# A helical minibinder against subunit III of a cbb3-type cytochrome c oxidase

The target was subunit III of a cbb3-type cytochrome c oxidase from Hyphomicrobiales, possibly just one domain of it: MSVASAPPTTKSSPVLTAAAQVAVPANLETPRTVLIGAHLFRANCVACHGAPGVASFVLGLTPAPPNLLAAGRRNDPTEVFLKIKGGVAGTAMPAFGDALPEQSLWSLAAFLHHSRGISASDFDALSAAKADASQEDR

The starting design was a 65-residue minibinder: MEKYLKKFFKLLMKSKSLSEGKEVVVEMYKEFIEENPNASPLEKNKILNKFVNKYEIYKKRRLSQ

The site on the target centred on a helical stretch from Arg42 to Cys48, with one neighbouring loop carrying Phe57 and another carrying Pro94, Phe96 and Ala99. The binder met it with its second and third helices. From helix 2, Val26, Tyr29, Lys30 and Ile33 lay against the target around Cys48, Gly60, Leu61 and Ala92. Along helix 3, Pro41 and Leu42 faced the target's Pro94 loop, Asn45 and Leu48 faced its helical stretch, and Val52 and Tyr55 reached its Phe57.

All the structures here were computer models, and every effect on binding was predicted from them rather than measured.

## Helix 3 along the site

The double mutant Y55I, E56F was predicted to bind worse than the starting design. The binder's Tyr55 had rested against the target's Phe57, which Glu56 only grazed. Isoleucine offers a smaller surface to an aromatic ring than tyrosine does, and phenylalanine added bulk next door. The mutant could not be placed reliably on the target, however, and neither mutation could be blamed alone.

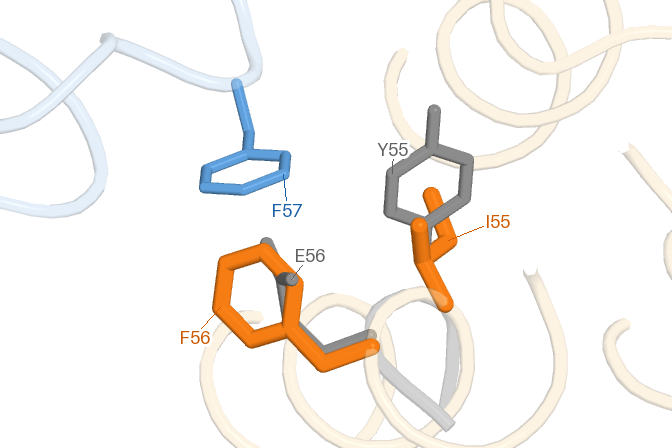
Y55I and E56F near the target's Phe57, overlaid on the earlier pose, with old side chains in gray, new ones in orange and target residues in blue. Dashes in these pictures mark polar contacts in a single prediction; only those that persist from model to model count as bonds in the text.

N45H, also made on the starting design, gave a predicted loss. The binder's Asn45 had hydrogen-bonded to the backbone of the target's Ala43 and packed against its Asn44, whereas the histidine mutant had no dependable pose. Histidine can form hydrogen bonds too, but its ring is larger and holds its polar atoms differently, so it probably fitted poorly this close to the target's main chain.

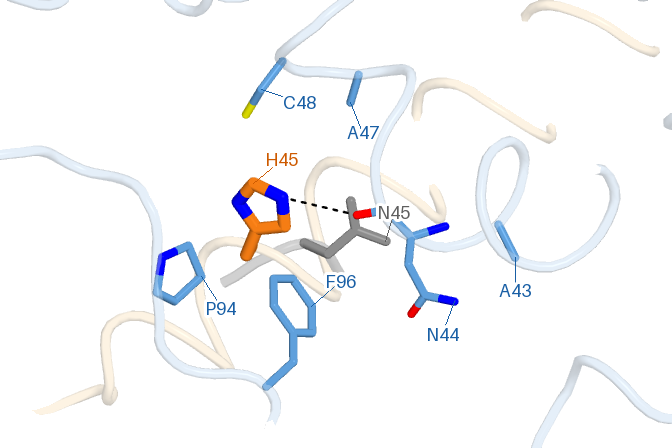
N45H among the target's Ala43, Asn44, Ala47, Cys48, Pro94 and Phe96.

## The Phe57 loop and Arg42

Together, F8A, K22R and N53E were predicted to bind far better, and this mutant became the current lead. On helix 2, the binder's Lys22 had only brushed the target's Phe57. Arg22 hydrogen-bonded to the backbone of the target's Ala55 and Ser56 and packed against its Ala55 and Phe57. Arginine suits an exposed loop, since its guanidinium group can reach several carbonyls while the rest of the side chain lies along a nonpolar surface.

The pose also shifted. The binder's Val25, Leu42 and Asn45 gained contacts with the target's Phe57, Pro94 and Asn44 backbone, respectively, while its Val26 and Tyr29 left the target's Gly60 and Leu61. Binder positions 8 and 53 made no consistent contact before or after. Arg22 was thus the most visible explanation, though the three mutations were not separated.

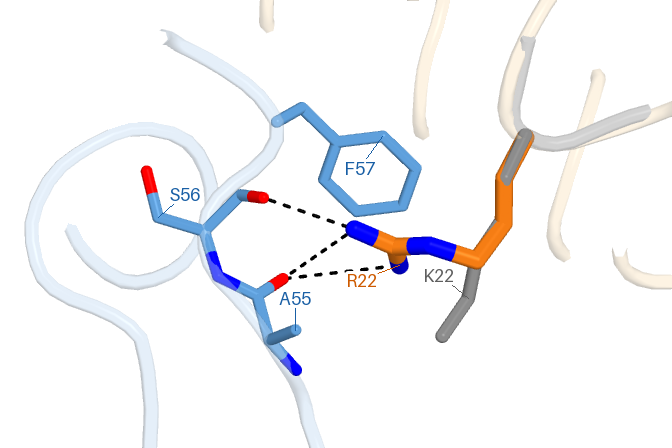
K22R beside the target's Ala55, Ser56 and Phe57, with the old binder overlaid on the new pose.

E56L brought a predicted gain and was carried forward. In the current lead, the binder's Glu56 had formed a salt bridge with the target's Arg42; leucine instead packed against Arg42 and Val54. An exposed salt bridge often earns little because both partners give up water, and covering the valine and the aliphatic stem of the arginine may have been worth more. The phenylalanine tried here earlier had come with Y55I, so it said little about the position itself.

Elsewhere, the binder's Asn49 gained hydrogen bonds to the backbone of the target's Cys45 and Ala47, and its Val52 settled onto Ala47. In exchange, the binder's Tyr29 and Leu48 lost the target's Val58, and its Pro41 eased away from Pro94.

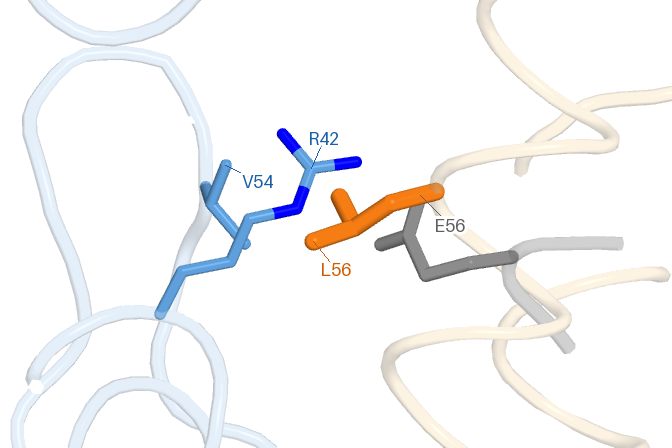
E56L next to the target's Arg42 and Val54.

## The start of helix 3 and the binder's body

The E27S, P41K mutant was predicted to bind worse than the current lead. Binder position 27 stayed clear of the target. Pro41 had hardly reached the target's Pro94, while Lys41 packed against Ala92 and Pro94 and hydrogen-bonded to the backbone of Thr91. At the other end of the helix, though, the binder's Lys60 lost its salt bridge to the target's Asp124. That loss may have outweighed the new contacts, as might removing a proline well suited to the start of a helix.

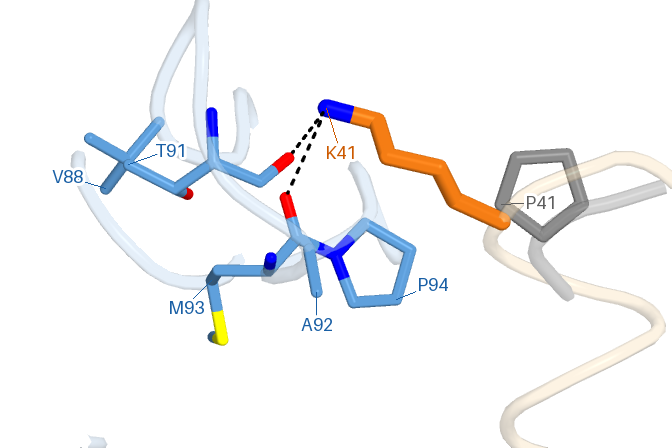
P41K near the target's Val88, Thr91, Ala92, Met93 and Pro94.

Combining L42F, K46Q and L48F produced a large predicted loss, with no credible pose. The binder's Leu42 had sat against the target's Pro94, Phe96 and Ala99, and its Leu48 against Ala47; Lys46 had no regular partner. Two aromatic rings may have crowded surfaces that leucine already fitted, but the contribution of each mutation was unresolved.

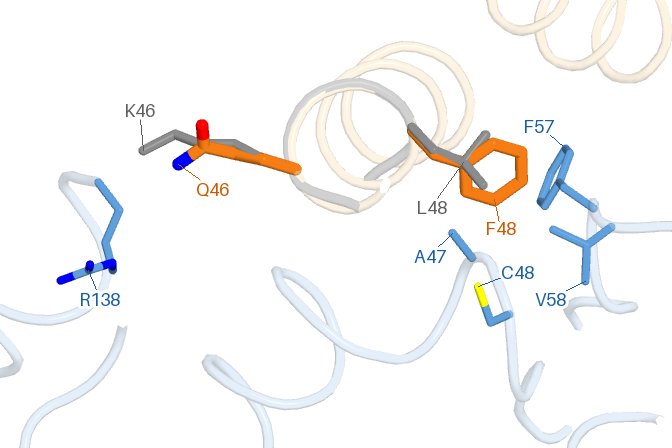
L48F and K46Q overlaid on the earlier pose, with the target's Ala47, Cys48, Phe57, Val58 and Arg138.

F9K with M28I left predicted binding about the same, and the current lead was kept. These positions, on the binder's first and second helices, made no sustained contact with the target in either form, consistent with the lack of effect.

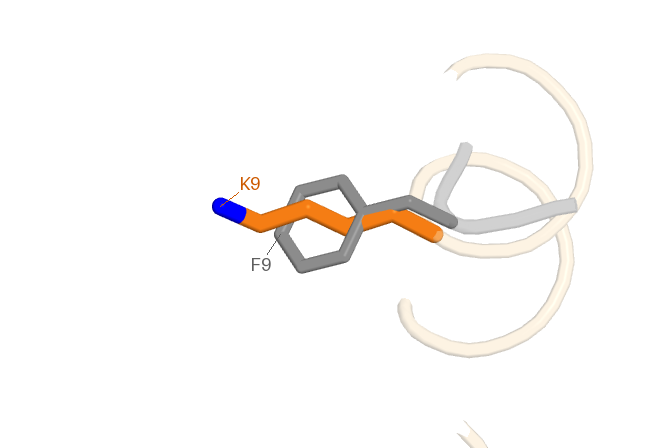
F9K on the binder, with no target residue close enough to be drawn.

## The middle of helix 3 and its flanks

On its own, L48Y was predicted to bind far worse. The binder's Leu48 had packed on the target's Ala47, and with tyrosine there the complex could not be modelled convincingly. An alanine lets a partner approach closely, which probably left little room for a rigid ring and its hydroxyl. The same crowding could have contributed to the result with L48F.

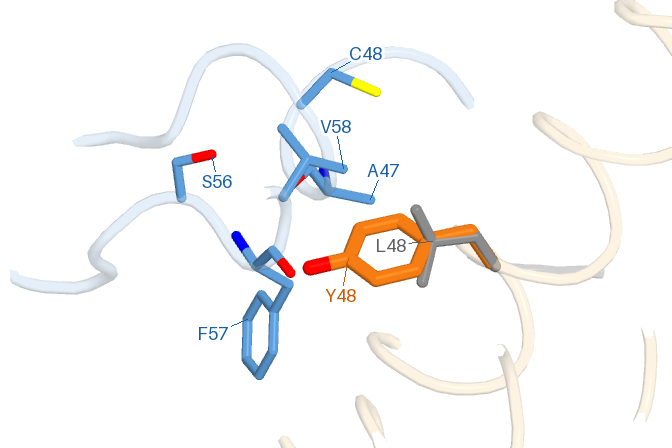
L48Y overlaid on the earlier pose, near the target's Ala47, Cys48, Ser56, Phe57 and Val58.

The pair L42M, N49F led to a large predicted loss and an uncertain pose. The binder's Asn49 had packed against the target's Ala43 and Asn44 and hydrogen-bonded to the backbone of Asn44, Cys45 and Ala47. A phenylalanine side chain can make none of those bonds and could leave the backbone buried without partners. This seemed the likelier cause, although methionine also replaced the leucine facing the target's Pro94 loop.

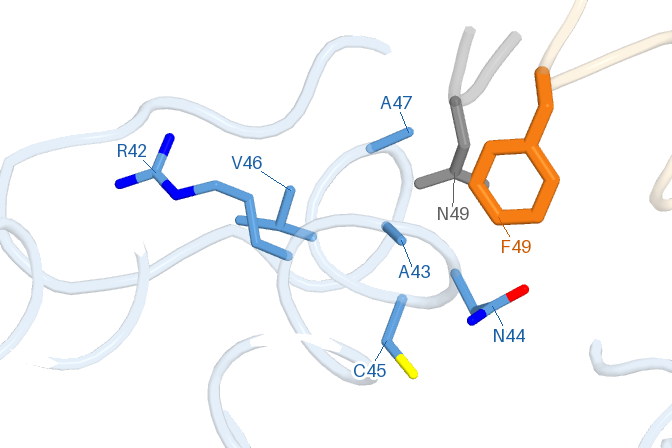
N49F beside the target's stretch from Arg42 to Ala47.

With R22V, the binder was predicted to bind far worse. Valine has neither the reach nor the hydrogen-bond donors with which Arg22 had held the target's Ala55, Ser56 and Phe57, and no reliable pose emerged. As a single mutation, it supported the idea that the arginine had mattered in the earlier triple mutant.

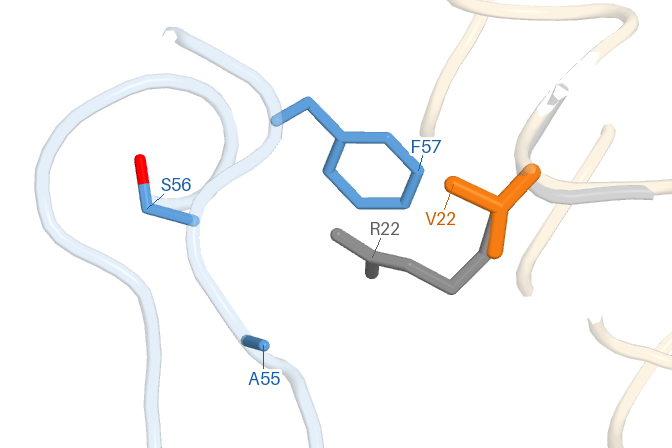
R22V overlaid on the earlier pose, facing the target's Ala55, Ser56 and Phe57.

K46N came out as a large predicted loss. Neither residue at binder position 46 made a lasting target contact, so local contacts did not explain it. The pose shifted nonetheless, and the binder's Arg22 lost its hold on the target's Ala55 and Ser56. New contacts from the binder's Val26, Pro41 and Asn45 to the target's Val58, Pro94 and Ala43 backbone apparently did not compensate. Asparagine is a poorer helix former than lysine and may have disturbed helix 3, but that remained a guess.

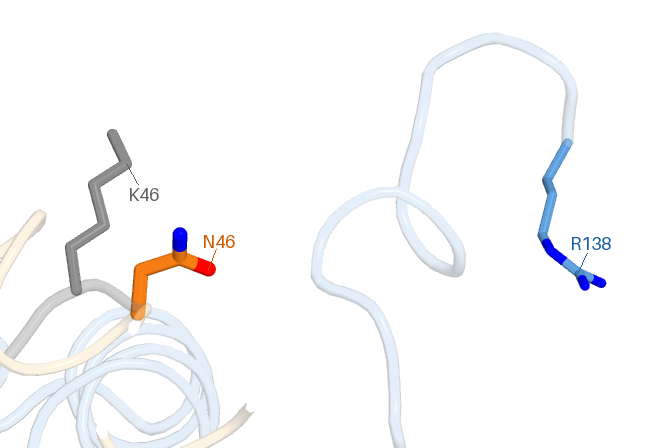
K46N with the target's Arg138.

## Helix 2 and the two loops

The V26H, K50L mutant was predicted to bind better and became the current lead. The binder's Val26 had only skimmed the target's Phe57, whereas His26 packed against it and hydrogen-bonded to its backbone. A ring with polar nitrogens can serve both purposes, which made histidine a plausible source of the gain. Binder position 50 remained out of contact, but its neighbour Asn49 gained packing on the target's Ala47, and an indirect contribution from Leu50 could not be excluded.

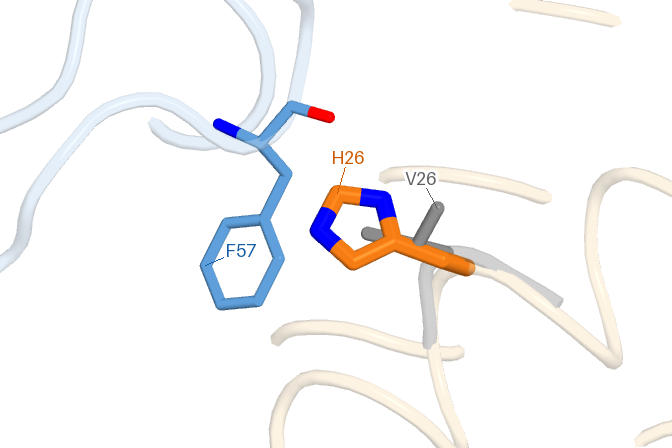
V26H beside the target's Phe57.

For R22M, P41E and L42E together, the outcome was a large predicted loss. The binder adopted a different pose. Its Met22 packed on the target's Ala47 in place of the arginine's loop contacts, and its Glu41 lay on the target's Leu61 and hydrogen-bonded to the backbone of Thr62, far from the Pro94 that proline had grazed. Glu42 found no stable partner. Removing hydrogen-bond donors from one flank while putting charge against a nonpolar patch on the other probably undid the original docking.

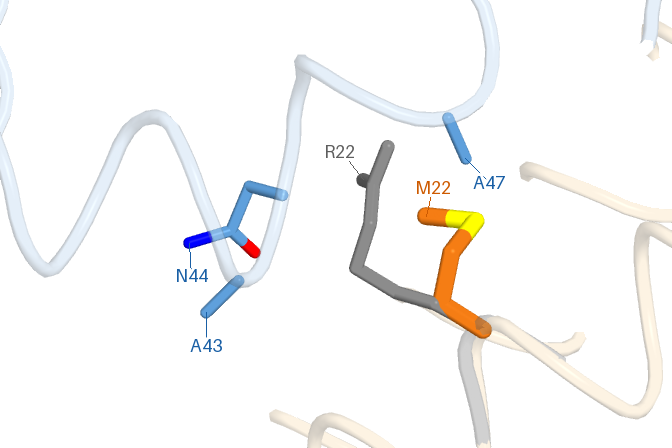
R22M with the target's Ala43, Asn44 and Ala47, the old binder overlaid on the new pose.

## The Pro94 patch and the backbone around Asn44

L42F with L48M was predicted to bind worse. The binder's Phe42 kept the target's Ala99 but lost the Pro94 and Phe96 contacts of leucine. Met48 retained the target's Ala47 and also reached Phe57, perhaps because methionine can bend where a ring cannot. The binder's Val52 and Glu53 gained packing on the target's Val46 and Arg42, but its Asn45 came off Phe96 and its Asn49 stopped packing on Ala47. The pattern suggested that helix 3 was seated less well, though either mutation could have caused it.

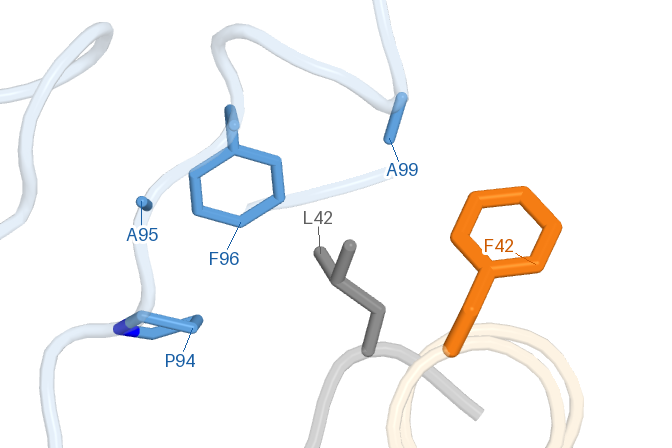
L42F beside the target's Pro94, Ala95, Phe96 and Ala99.

A large predicted loss followed from L42W and N45S. The binder's Trp42 still touched the target's Pro94, Phe96 and Ala99, as leucine had. Ser45, however, lost the asparagine's hydrogen bond to the target's Asn44 backbone and its packing on Phe96. The binder's Asn49 also lost its bonds to the backbone of the target's Asn44, Cys45 and Ala47. Serine may have been too short, or tryptophan may have propped the helix away from the target.

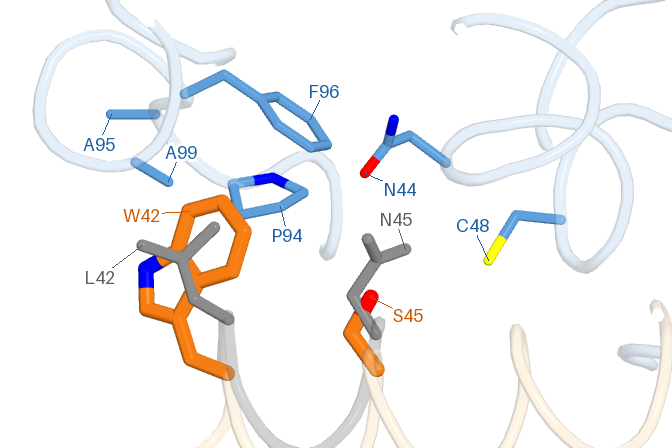
L42W and N45S among the target's Asn44, Cys48, Pro94, Ala95, Phe96 and Ala99.

The N49Q mutant was predicted to bind far worse. The binder's Gln49 kept the asparagine's packing and its hydrogen bonds to the target's Asn44 and Ala47, but at Cys45 a backbone hydrogen bond gave way to simple packing. The pose shifted, pulling the binder's Arg22 from the target's Ala55 and its Asn45 from Phe96. With the amide unchanged, a single extra methylene was apparently enough to put both flanks out of register.

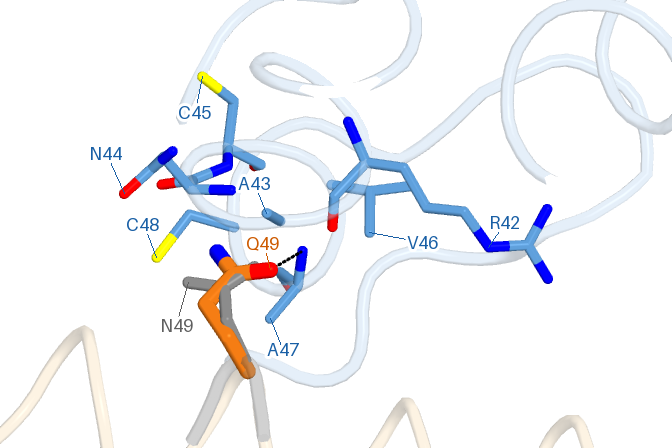
N49Q against the target's stretch from Arg42 to Cys48.

## The resulting interface

The best design carried F8A, K22R, V26H, K50L, N53E and E56L: MEKYLKKAFKLLMKSKSLSEGREVVHEMYKEFIEENPNASPLEKNKILNLFVEKYLIYKKRRLSQ

It was predicted to bind far better than the starting design, and its interface was modelled with confidence.

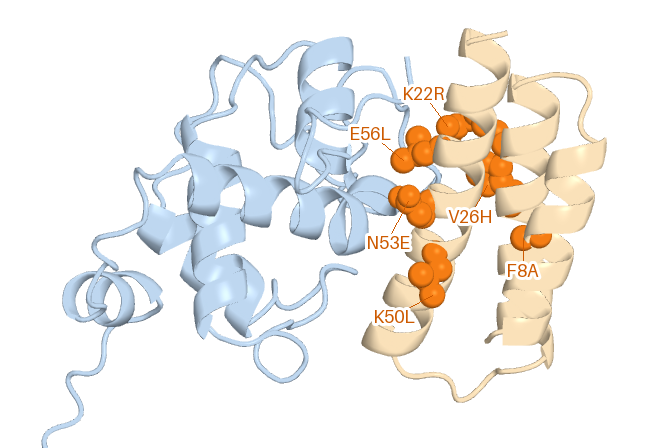
The whole final complex, with the target in pale blue, the binder in pale orange and the side chains that differ from the start as orange spheres.

At the centre of this site, the predictions favored short amides at binder positions 45 and 49, bonding to the target's backbone at Asn44, Cys45 and Ala47. Beside them they favored moderately sized aliphatic residues, with Leu48 and Val52 on the target's Ala47 and Leu42 on its Pro94, Phe96 and Ala99. Leucine was never bettered at position 42, although every replacement came with other mutations.

At the target's Phe57 loop, the models preferred side chains that both packed and hydrogen-bonded to backbone, namely the binder's Arg22 and probably His26, with Val25, Val52 and Tyr55 adding nonpolar contact. Against the target's Arg42 and Val54, they preferred leucine to glutamate at binder position 56. The polar rim was not tested on its own, but in the final model the binder's Glu53 and Lys60 formed salt bridges with the target's Arg42 and Asp124, and its Lys59 bonded to the backbone of Gly53.

The predictions argued against an aromatic ring at binder position 48, altered size at 45 or 49, a purely nonpolar residue at 22 and, less certainly, bulk or charge at 42. They also favored keeping the binder's Lys46, whose replacement by asparagine shifted the modelled pose even though it had no steady contact with the target.